A nanobody against a phosphatase-like domain

A phenylalanine on a surface loop marks the binding site on this target, a beta-lactamase hydrolase-like protein containing a phosphatase-like domain. Nearby lie an acidic loop, a polar patch and a cluster of hydrophobic side chains. All structures and outcomes here are computed predictions, untested in the laboratory.

Target sequence: MDIRQIVEGFAAAPQLAPAEMAEAAAMGFRTILCNRPDGEQPGQPDAAEMEAAARAAGMEFRYLPVFPGAFPGDLIAGMQDALAECDTPILAYCRSGTRSTMLWALAEADKRPVGEIVEAGNRGGYDLQSLVPFLTARS

Starting nanobody sequence: EVQLVESGGGLVQPGRSLTLSCAASGSIFESSAMGWYRQAPGKQRELVAAIYNRATLYADSVKGRFTISRDNAKNSIYLQMNSLRPEDTALYYCARLTPDGFFPDYWGQGTQVTVSS

A model of the two together, with the target as the first chain:
């Protein structure tokens, strides 16, 4: 697994496999958050398969798909709800982890300085510079 | 460089149908999400429908009425618009985005759709 620590309690990753859910649980993750819409790539495990594997490993699972270029307010609100309600640590994934990190950033903009959000993304290897105007507007 | 060319707009009566087309140039069409956006006078540009491989997304206001589709051999996407309403009147844009992009990185010039008696 290519796990990218963002902040305490939240990490992002590229696409995960059902077989990796036991390993994620053993590392201490309590929640898997799928940000990848079903059907993006041939051979992609669908969310239902990932959910079954995550729950079999004793973790919670949330499906909150993020389409490229589409971050509507209800999606951001849904992410805020997930961050508040789900047991931590959370491991979120999409294709590369970028959309998971962007959605996290938008959901946290009212709670953290923009500079801290960008630095957290950088620690995980995610460049959030394009989001700065939107993070600023929400902070 | 990517170019996007929309066509198929026009004036139609409420309740009728229209199909928009967008032809893309460039070799990276299959690796990108593609979408239709619209901008009504005095409004912000909004996503209408998007497609990435087999995944699709629709704005709530158009679900069940509009269908996005993709033809990779022709480097084209389509928007079938059924049961058109006056509030669908807008300039419709084709757009392309990479999977890691926040906004579309290429836009077409737009094609006007007007729904009026």
């Amino acid at each position: 697994m290519d796990i990218r620590q963002i902040v305490e309690g939240f990490a992002a990753a590229p696409q995960l496999a059902p077989a990796e859910m036991a390993e994620a649980a053993a590392m201490g993750f309590r929640t898997i958050l799928c940000n990848r819409p079903d059907g993006e790539q041939p051979g992609q495990p669908d969310a239902a398969e990932m959910e079954a594997a995550a729950r079999a490993a004793g973790m919670e699972f949330r499906y909150l798909p993020v389409f490229p270029g589409a971050f509507p307010g209800d999606l951001i609100a849904g992410m805020q709800d997930a961050l508040a309600e789900c047991d931590t640590p959370i491991l979120a994934y999409c294709r590369s982890g970028t959309r998971s990190t962007m959605l996290w950033a938008l959901a946290e903009a009212d709670k953290r300085p923009v500079g801290e959000i960008v630095e957290a993304g950088n620690r995980g290897g995610y460049d959030l510079q394009s989001l700065v105007p939107f993070l600023t507007a929400r902070s | 460089e990517v170019q996007l060319v929309e066509s198929g707009g026009g004036l139609v009566q409420p309740g009728r149908s229209l199909t928009l087309s967008c032809a893309a140039s460039g070799s990276i069409f299959e690796s990108s999400a593609m979408g239709w956006y619209r901008q009504a006078p005095g409004k912000q540009r909004e996503l209408v429908a998007a497609i990435y491989n087999r995944a699709t997304l629709y704005a709530d206001s158009v679900k069940g009425r509009f269908t996005i589709s993709r033809d990779n051999a022709k480097n084209s996407i389509y928007l079938q618009m059924n049961s058109l309403r006056p509030e669908d009147t807008a300039l419709y844009y084709c757009a392309r985005l990479t999977p890691d992009g926040f906004f579309p990185d290429y836009w077409g010039q737009g094609t006007q759709v007007t729904v009026s008696s």

Of the nanobody's binding loops, CDR1 and CDR2 sit around target Phe67 and Pro68, while CDR3 reaches toward target Ser96 and Phe134. Each step alters the reference, meaning the best design so far, and is judged against it. All changes are in the nanobody.

Problem: What does Phe102→Ser in CDR3 do?

Solution: It is expected to reduce affinity. The phenylalanine rests against target Phe71, Met102, Leu131 and Phe134, whereas the serine variant cannot be placed reliably. A small polar side chain probably leaves this hydrophobic cluster uncovered.

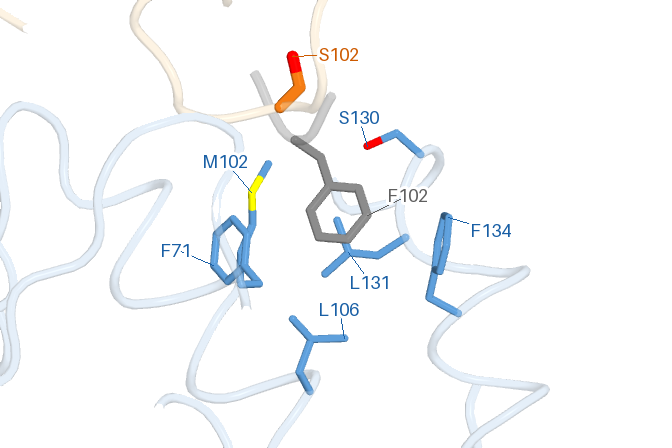
Phe102→Ser is overlaid on the reference pose near target Phe71, Met102 and Phe134, with the old side chain gray, the new one orange and target residues blue. Throughout, dashed lines are the polar contacts of just the one model drawn; the text follows the consensus of the predictions, so the two can differ.

Problem: How does Asp100→Gly, also in CDR3, fare?

Solution: This change is expected to reduce affinity sharply. The aspartate hydrogen-bonds to target Ser96 and touches Thr98; with glycine, no dependable binding mode emerges. Glycine has no side chain to serve this polar patch and may also loosen the loop.

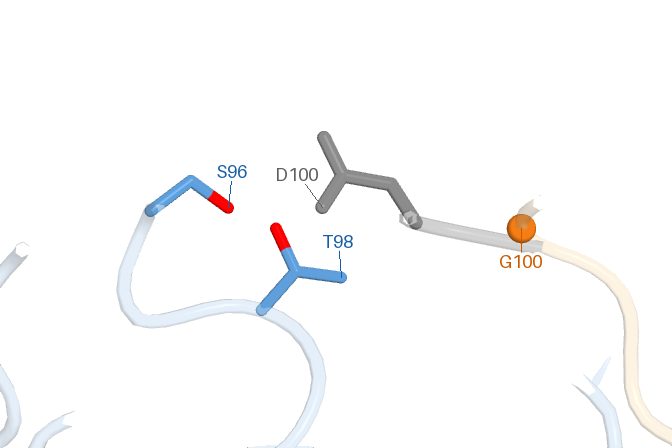
Asp100→Gly is shown beside target Ser96 and Thr98.

Problem: What follows from Ala33→Met + Arg54→Ser + Gly101→Leu, one change in each CDR?

Solution: Together they are expected to reduce affinity greatly. In the reference, Ala33 touches target Pro68, while Arg54 and Gly101 form backbone hydrogen bonds with target Gly39 and Gly69, respectively. The variant's placement is uncertain. Methionine or leucine may crowd a close approach, but no single change can be blamed.

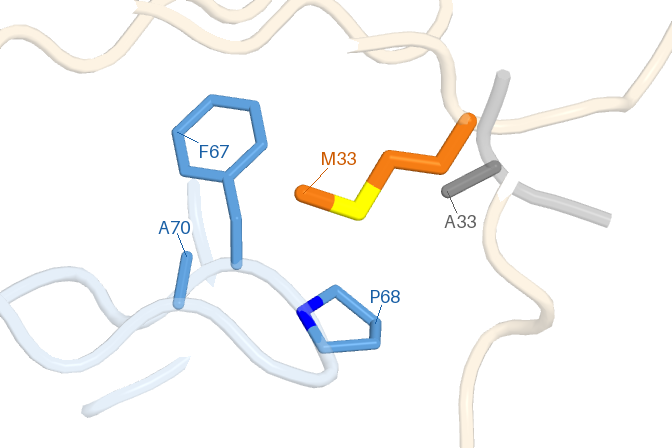
Ala33→Met is shown with target Phe67, Pro68 and Ala70.

Problem: What about Asn53→Asp in CDR2?

Solution: A large reduction in affinity is expected. The asparagine lies against target Glu40 and hydrogen-bonds to its backbone, while the variant has no convincing fit. Aspartate lacks the amide hydrogen-bond donor and would bring negative charge to an acidic loop, either of which could explain the loss.

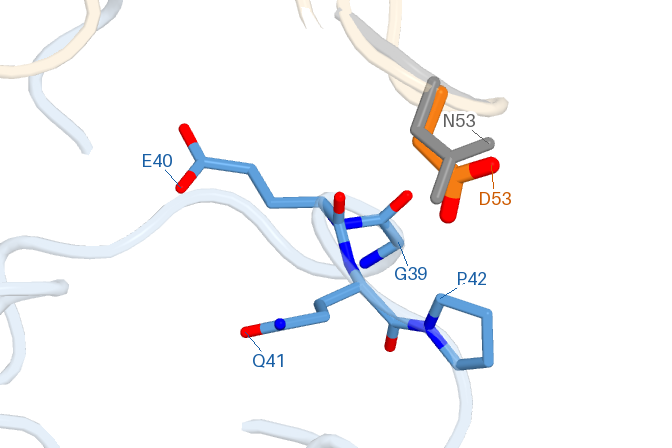
Asn53→Asp is overlaid on the reference pose beside target Gly39, Glu40, Gln41 and Pro42.

Problem: How does Pro99→Gln in CDR3 compare?

Solution: It is expected to reduce affinity. The proline meets target Arg95, and its backbone hydrogen-bonds to target Arg99. The glutamine variant cannot be positioned with confidence, perhaps because proline's rigid ring helps shape the loop.

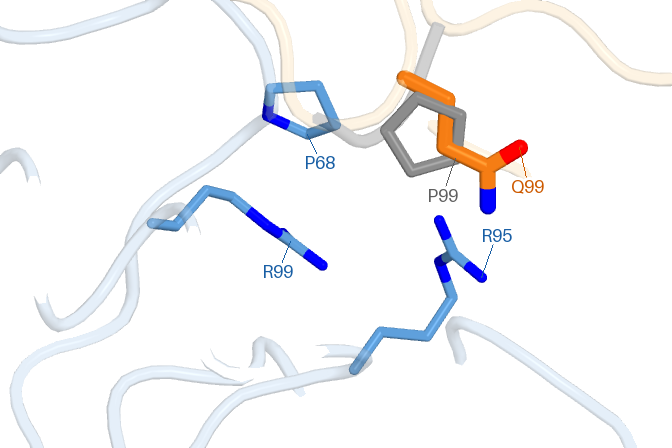
Pro99→Gln appears with target Pro68, Arg95 and Arg99.

Problem: What happens with Ile51→His + Phe102→Ile + Phe103→Tyr, across CDR2 and CDR3?

Solution: Reduced affinity is expected. Nanobody Ile51 only grazes target Phe67, but Phe102 covers the hydrophobic cluster and Phe103 leans on target Phe134. The new contacts are uncertain. A poorer fit at the cluster is plausible, as is a disturbance of CDR2 by histidine.

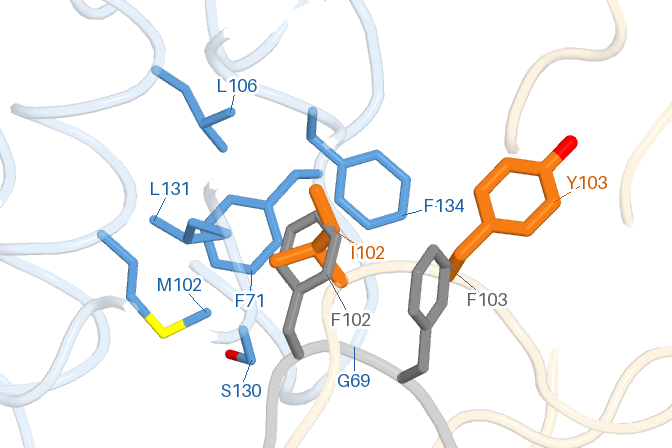
Phe102→Ile + Phe103→Tyr is shown against target Phe71, Met102, Leu131 and Phe134.

Problem: What is the effect of Leu57→Phe + Asp100→Arg, in CDR2 and CDR3?

Solution: The pair is expected to reduce affinity severely. Nanobody Leu57 contacts target Phe67 and Asp100 bonds to target Ser96, but the variant yields no trustworthy complex. A long, positive arginine near target Arg95 is a likely cause, consistent with the earlier loss on removing Asp100, though it is not tested alone.

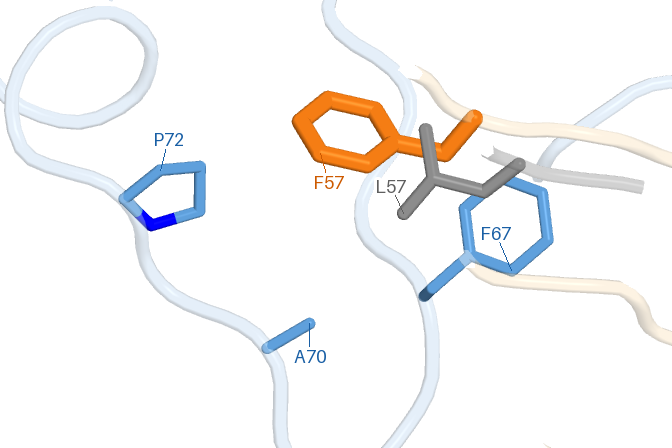
Leu57→Phe appears beside target Phe67, Ala70 and Pro72.

Problem: How does Ala55→Ile + Leu57→Tyr in CDR2 fare?

Solution: It is expected to enhance affinity greatly, and both changes enter the reference. The old side chains each touch target Phe67. Their replacements keep that contact, with isoleucine also reaching target Pro37 and Gly39, and tyrosine reaching Ala70. Broader coverage around Phe67 may outweigh the loss of packing between nanobody Leu97 and target Pro68, although this step cannot divide the credit.

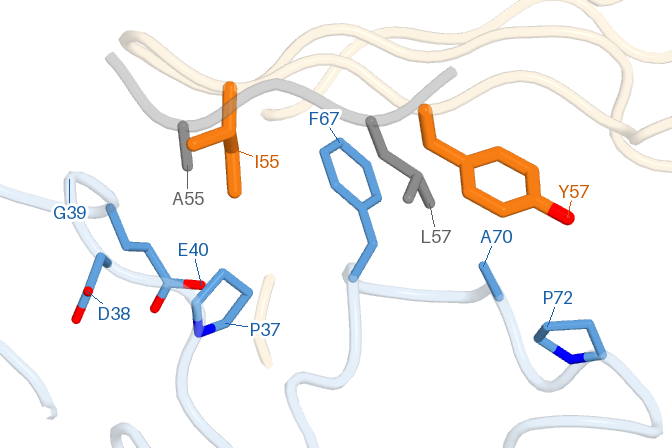
Ala55→Ile + Leu57→Tyr is shown with target Pro37, Gly39, Phe67 and Ala70.

Problem: What does Thr56→Tyr + Phe102→Leu + Phe103→Tyr, in CDR2 and CDR3, bring?

Solution: Affinity is expected to stay about the same, so the reference stands. Position 56 still just brushes target Phe67, and position 103 keeps target Ser130 and Phe134. Leucine at 102 holds target Phe71, Leu131 and Phe134 but gives up Met102, while nanobody Leu47 loses target Ala70. The cluster appears to accept a side chain without a ring.

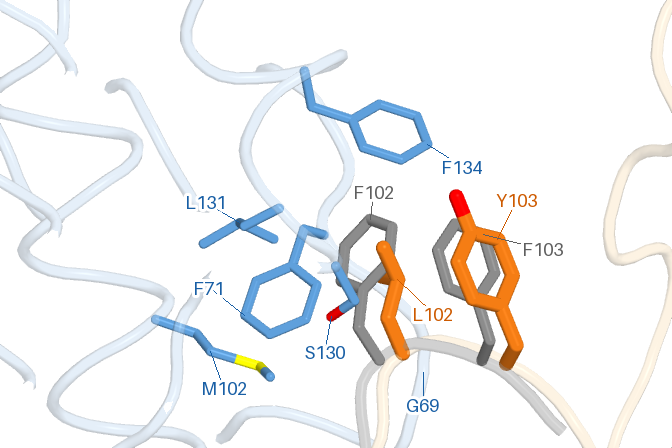
Phe102→Leu + Phe103→Tyr appears with target Phe71, Met102, Ser130 and Phe134.

Problem: What comes of Asn53→Phe + Arg54→Ser + Ile55→Lys, all in CDR2?

Solution: These changes are expected to reduce affinity. Phenylalanine rests on target Glu40 without asparagine's hydrogen bond to its backbone. Serine loses arginine's glancing contact with target Gly39 and Pro42, and lysine keeps target Phe67 but not Pro37 or Gly39. A looser hold on the acidic loop is the likely cost.

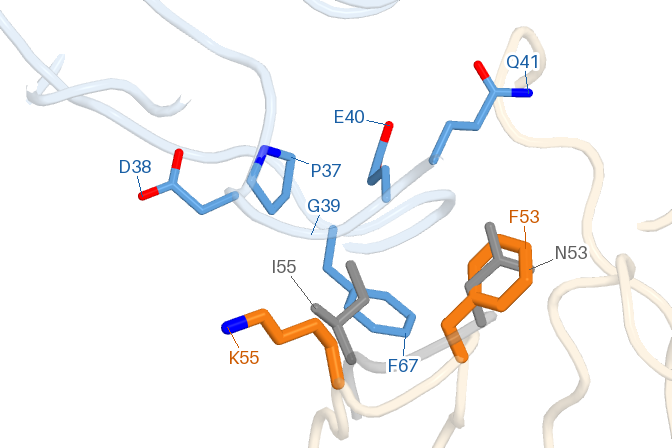
Asn53→Phe + Ile55→Lys is shown near target Pro37, Gly39, Glu40 and Phe67.

Problem: How does Ala33→Val + Thr56→Ile + Phe102→Leu, spanning all three CDRs, compare?

Solution: The set is expected to enhance affinity and becomes the reference. Alanine at 33 has no consistent contact by this stage, whereas valine meets target Phe67 and Pro68. Position 56 stays marginal, leucine again covers the cluster apart from target Met102, and nanobody Pro99 loses its bond to target Arg99. Valine's added hydrophobic packing may explain the gain, but its contribution is not isolated.

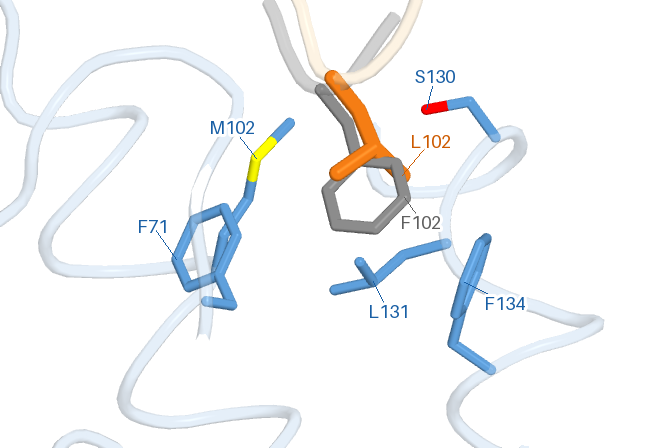
Phe102→Leu is shown among target Phe71, Met102, Leu131 and Phe134.

Problem: What about Ile51→Arg + Asn53→Asp + Leu97→Ile, in CDR2 and CDR3?

Solution: A steep reduction in affinity is expected. Isoleucine at 97 sits more closely on target Pro68 and Gly69 than leucine does, and position 51 still only skims target Phe67. However, aspartate at 53 loses the bond to target Glu40, echoing its result alone. Nanobody Tyr52 and Asp100 also lose their packing with target Pro68 and Thr98, respectively, suggesting a wider disturbance.

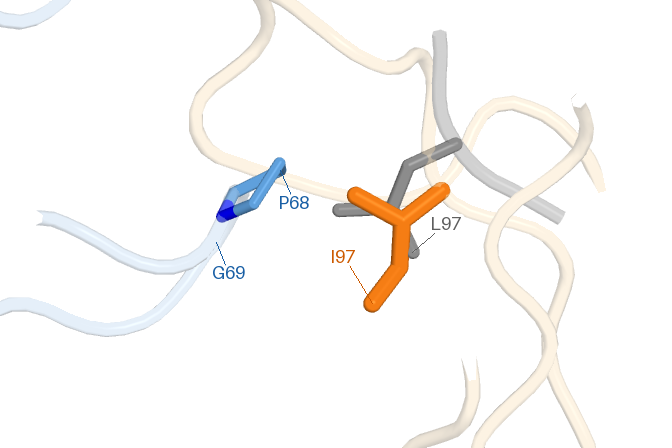
Leu97→Ile appears beside target Pro68 and Gly69.

Problem: What does Leu102→Glu in CDR3 do?

Solution: It is expected to reduce affinity. Leucine's contacts with target Phe71, Leu131 and Phe134 give way to contacts with target Thr98 and Met102. Like serine, the charged glutamate seems a poor partner for the hydrophobic cluster.

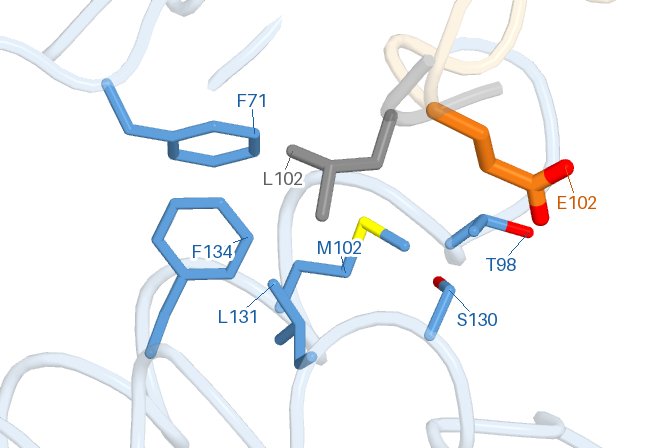
Leu102→Glu is shown with target Phe71, Thr98, Met102 and Phe134.

Problem: How does Ile55→Ala, restoring the starting CDR2 residue, fare?

Solution: This change is expected to enhance affinity and is carried forward. Alanine keeps target Phe67 and gives up Pro37, Gly39 and Glu40. In exchange, nanobody Asn53 settles against target Glu40, and nanobody Arg54 gains packing and a backbone hydrogen bond with target Gly39. The smaller side chain probably lets the loops draw closer. This also hints that Tyr57 drives the earlier paired gain, although the surrounding sequence now differs.

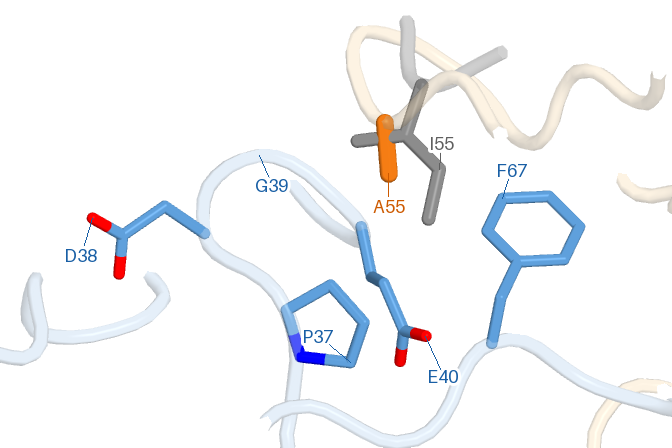
Ile55→Ala appears with target Pro37, Gly39, Glu40 and Phe67.

Problem: What follows from Ala50→Phe + Asp100→Ala + Leu102→Thr, in CDR2 and CDR3?

Solution: The combination is expected to reduce affinity greatly. In the reference, Ala50 touches target Phe67, Leu102 covers the cluster, and Asp100 forms a salt bridge with target Arg95 alongside its bond to Ser96. The variant has no reliable placement. Crowding, lost polar bonds and poorer hydrophobic cover could all contribute.

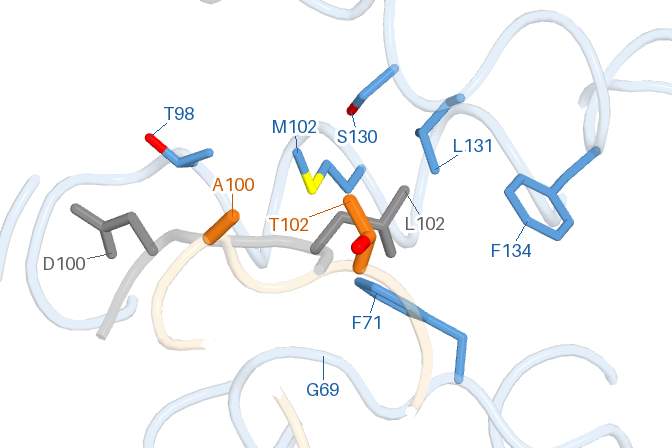
Asp100→Ala + Leu102→Thr is shown near target Phe71, Thr98, Leu131 and Phe134.

The best design overall carries Ala33→Val + Thr56→Ile + Leu57→Tyr + Phe102→Leu. These changes are expected to enhance affinity greatly over the start, and the interface is modelled with confidence.

Final nanobody sequence: EVQLVESGGGLVQPGRSLTLSCAASGSIFESSVMGWYRQAPGKQRELVAAIYNRAIYYADSVKGRFTISRDNAKNSIYLQMNSLRPEDTALYYCARLTPDGLFPDYWGQGTQVTVSS

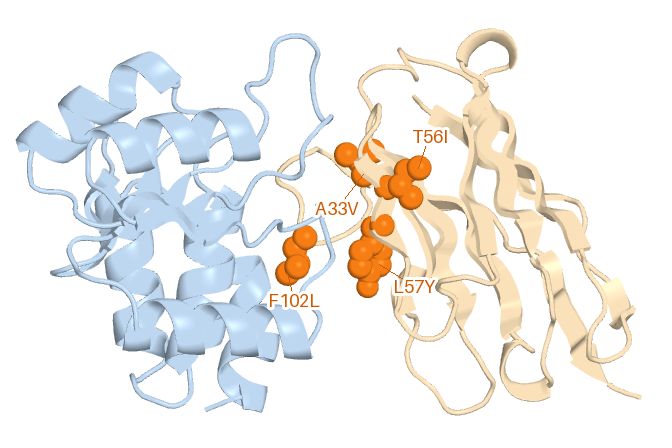
The final complex shows the target in pale blue, the nanobody in pale orange and side chains that differ from the start as orange spheres.

The predictions favor a binder that surrounds target Phe67 with Val33, aromatic Tyr52 and Tyr57, and small Ala50 and Ala55. At the acidic loop they favor a neutral hydrogen-bond donor, Asn53, with the binder backbone at 54 close to target Gly39. In CDR3 they favor rigid Pro99, negatively charged Asp100 facing target Arg95 and Ser96, leucine or phenylalanine at 102, and an aromatic ring at 103 against target Phe134. They argue against an acid at binder position 53, replacing Asp100, a polar or charged side chain at 102, and bulk at 55 that gains contacts at its neighbours' expense.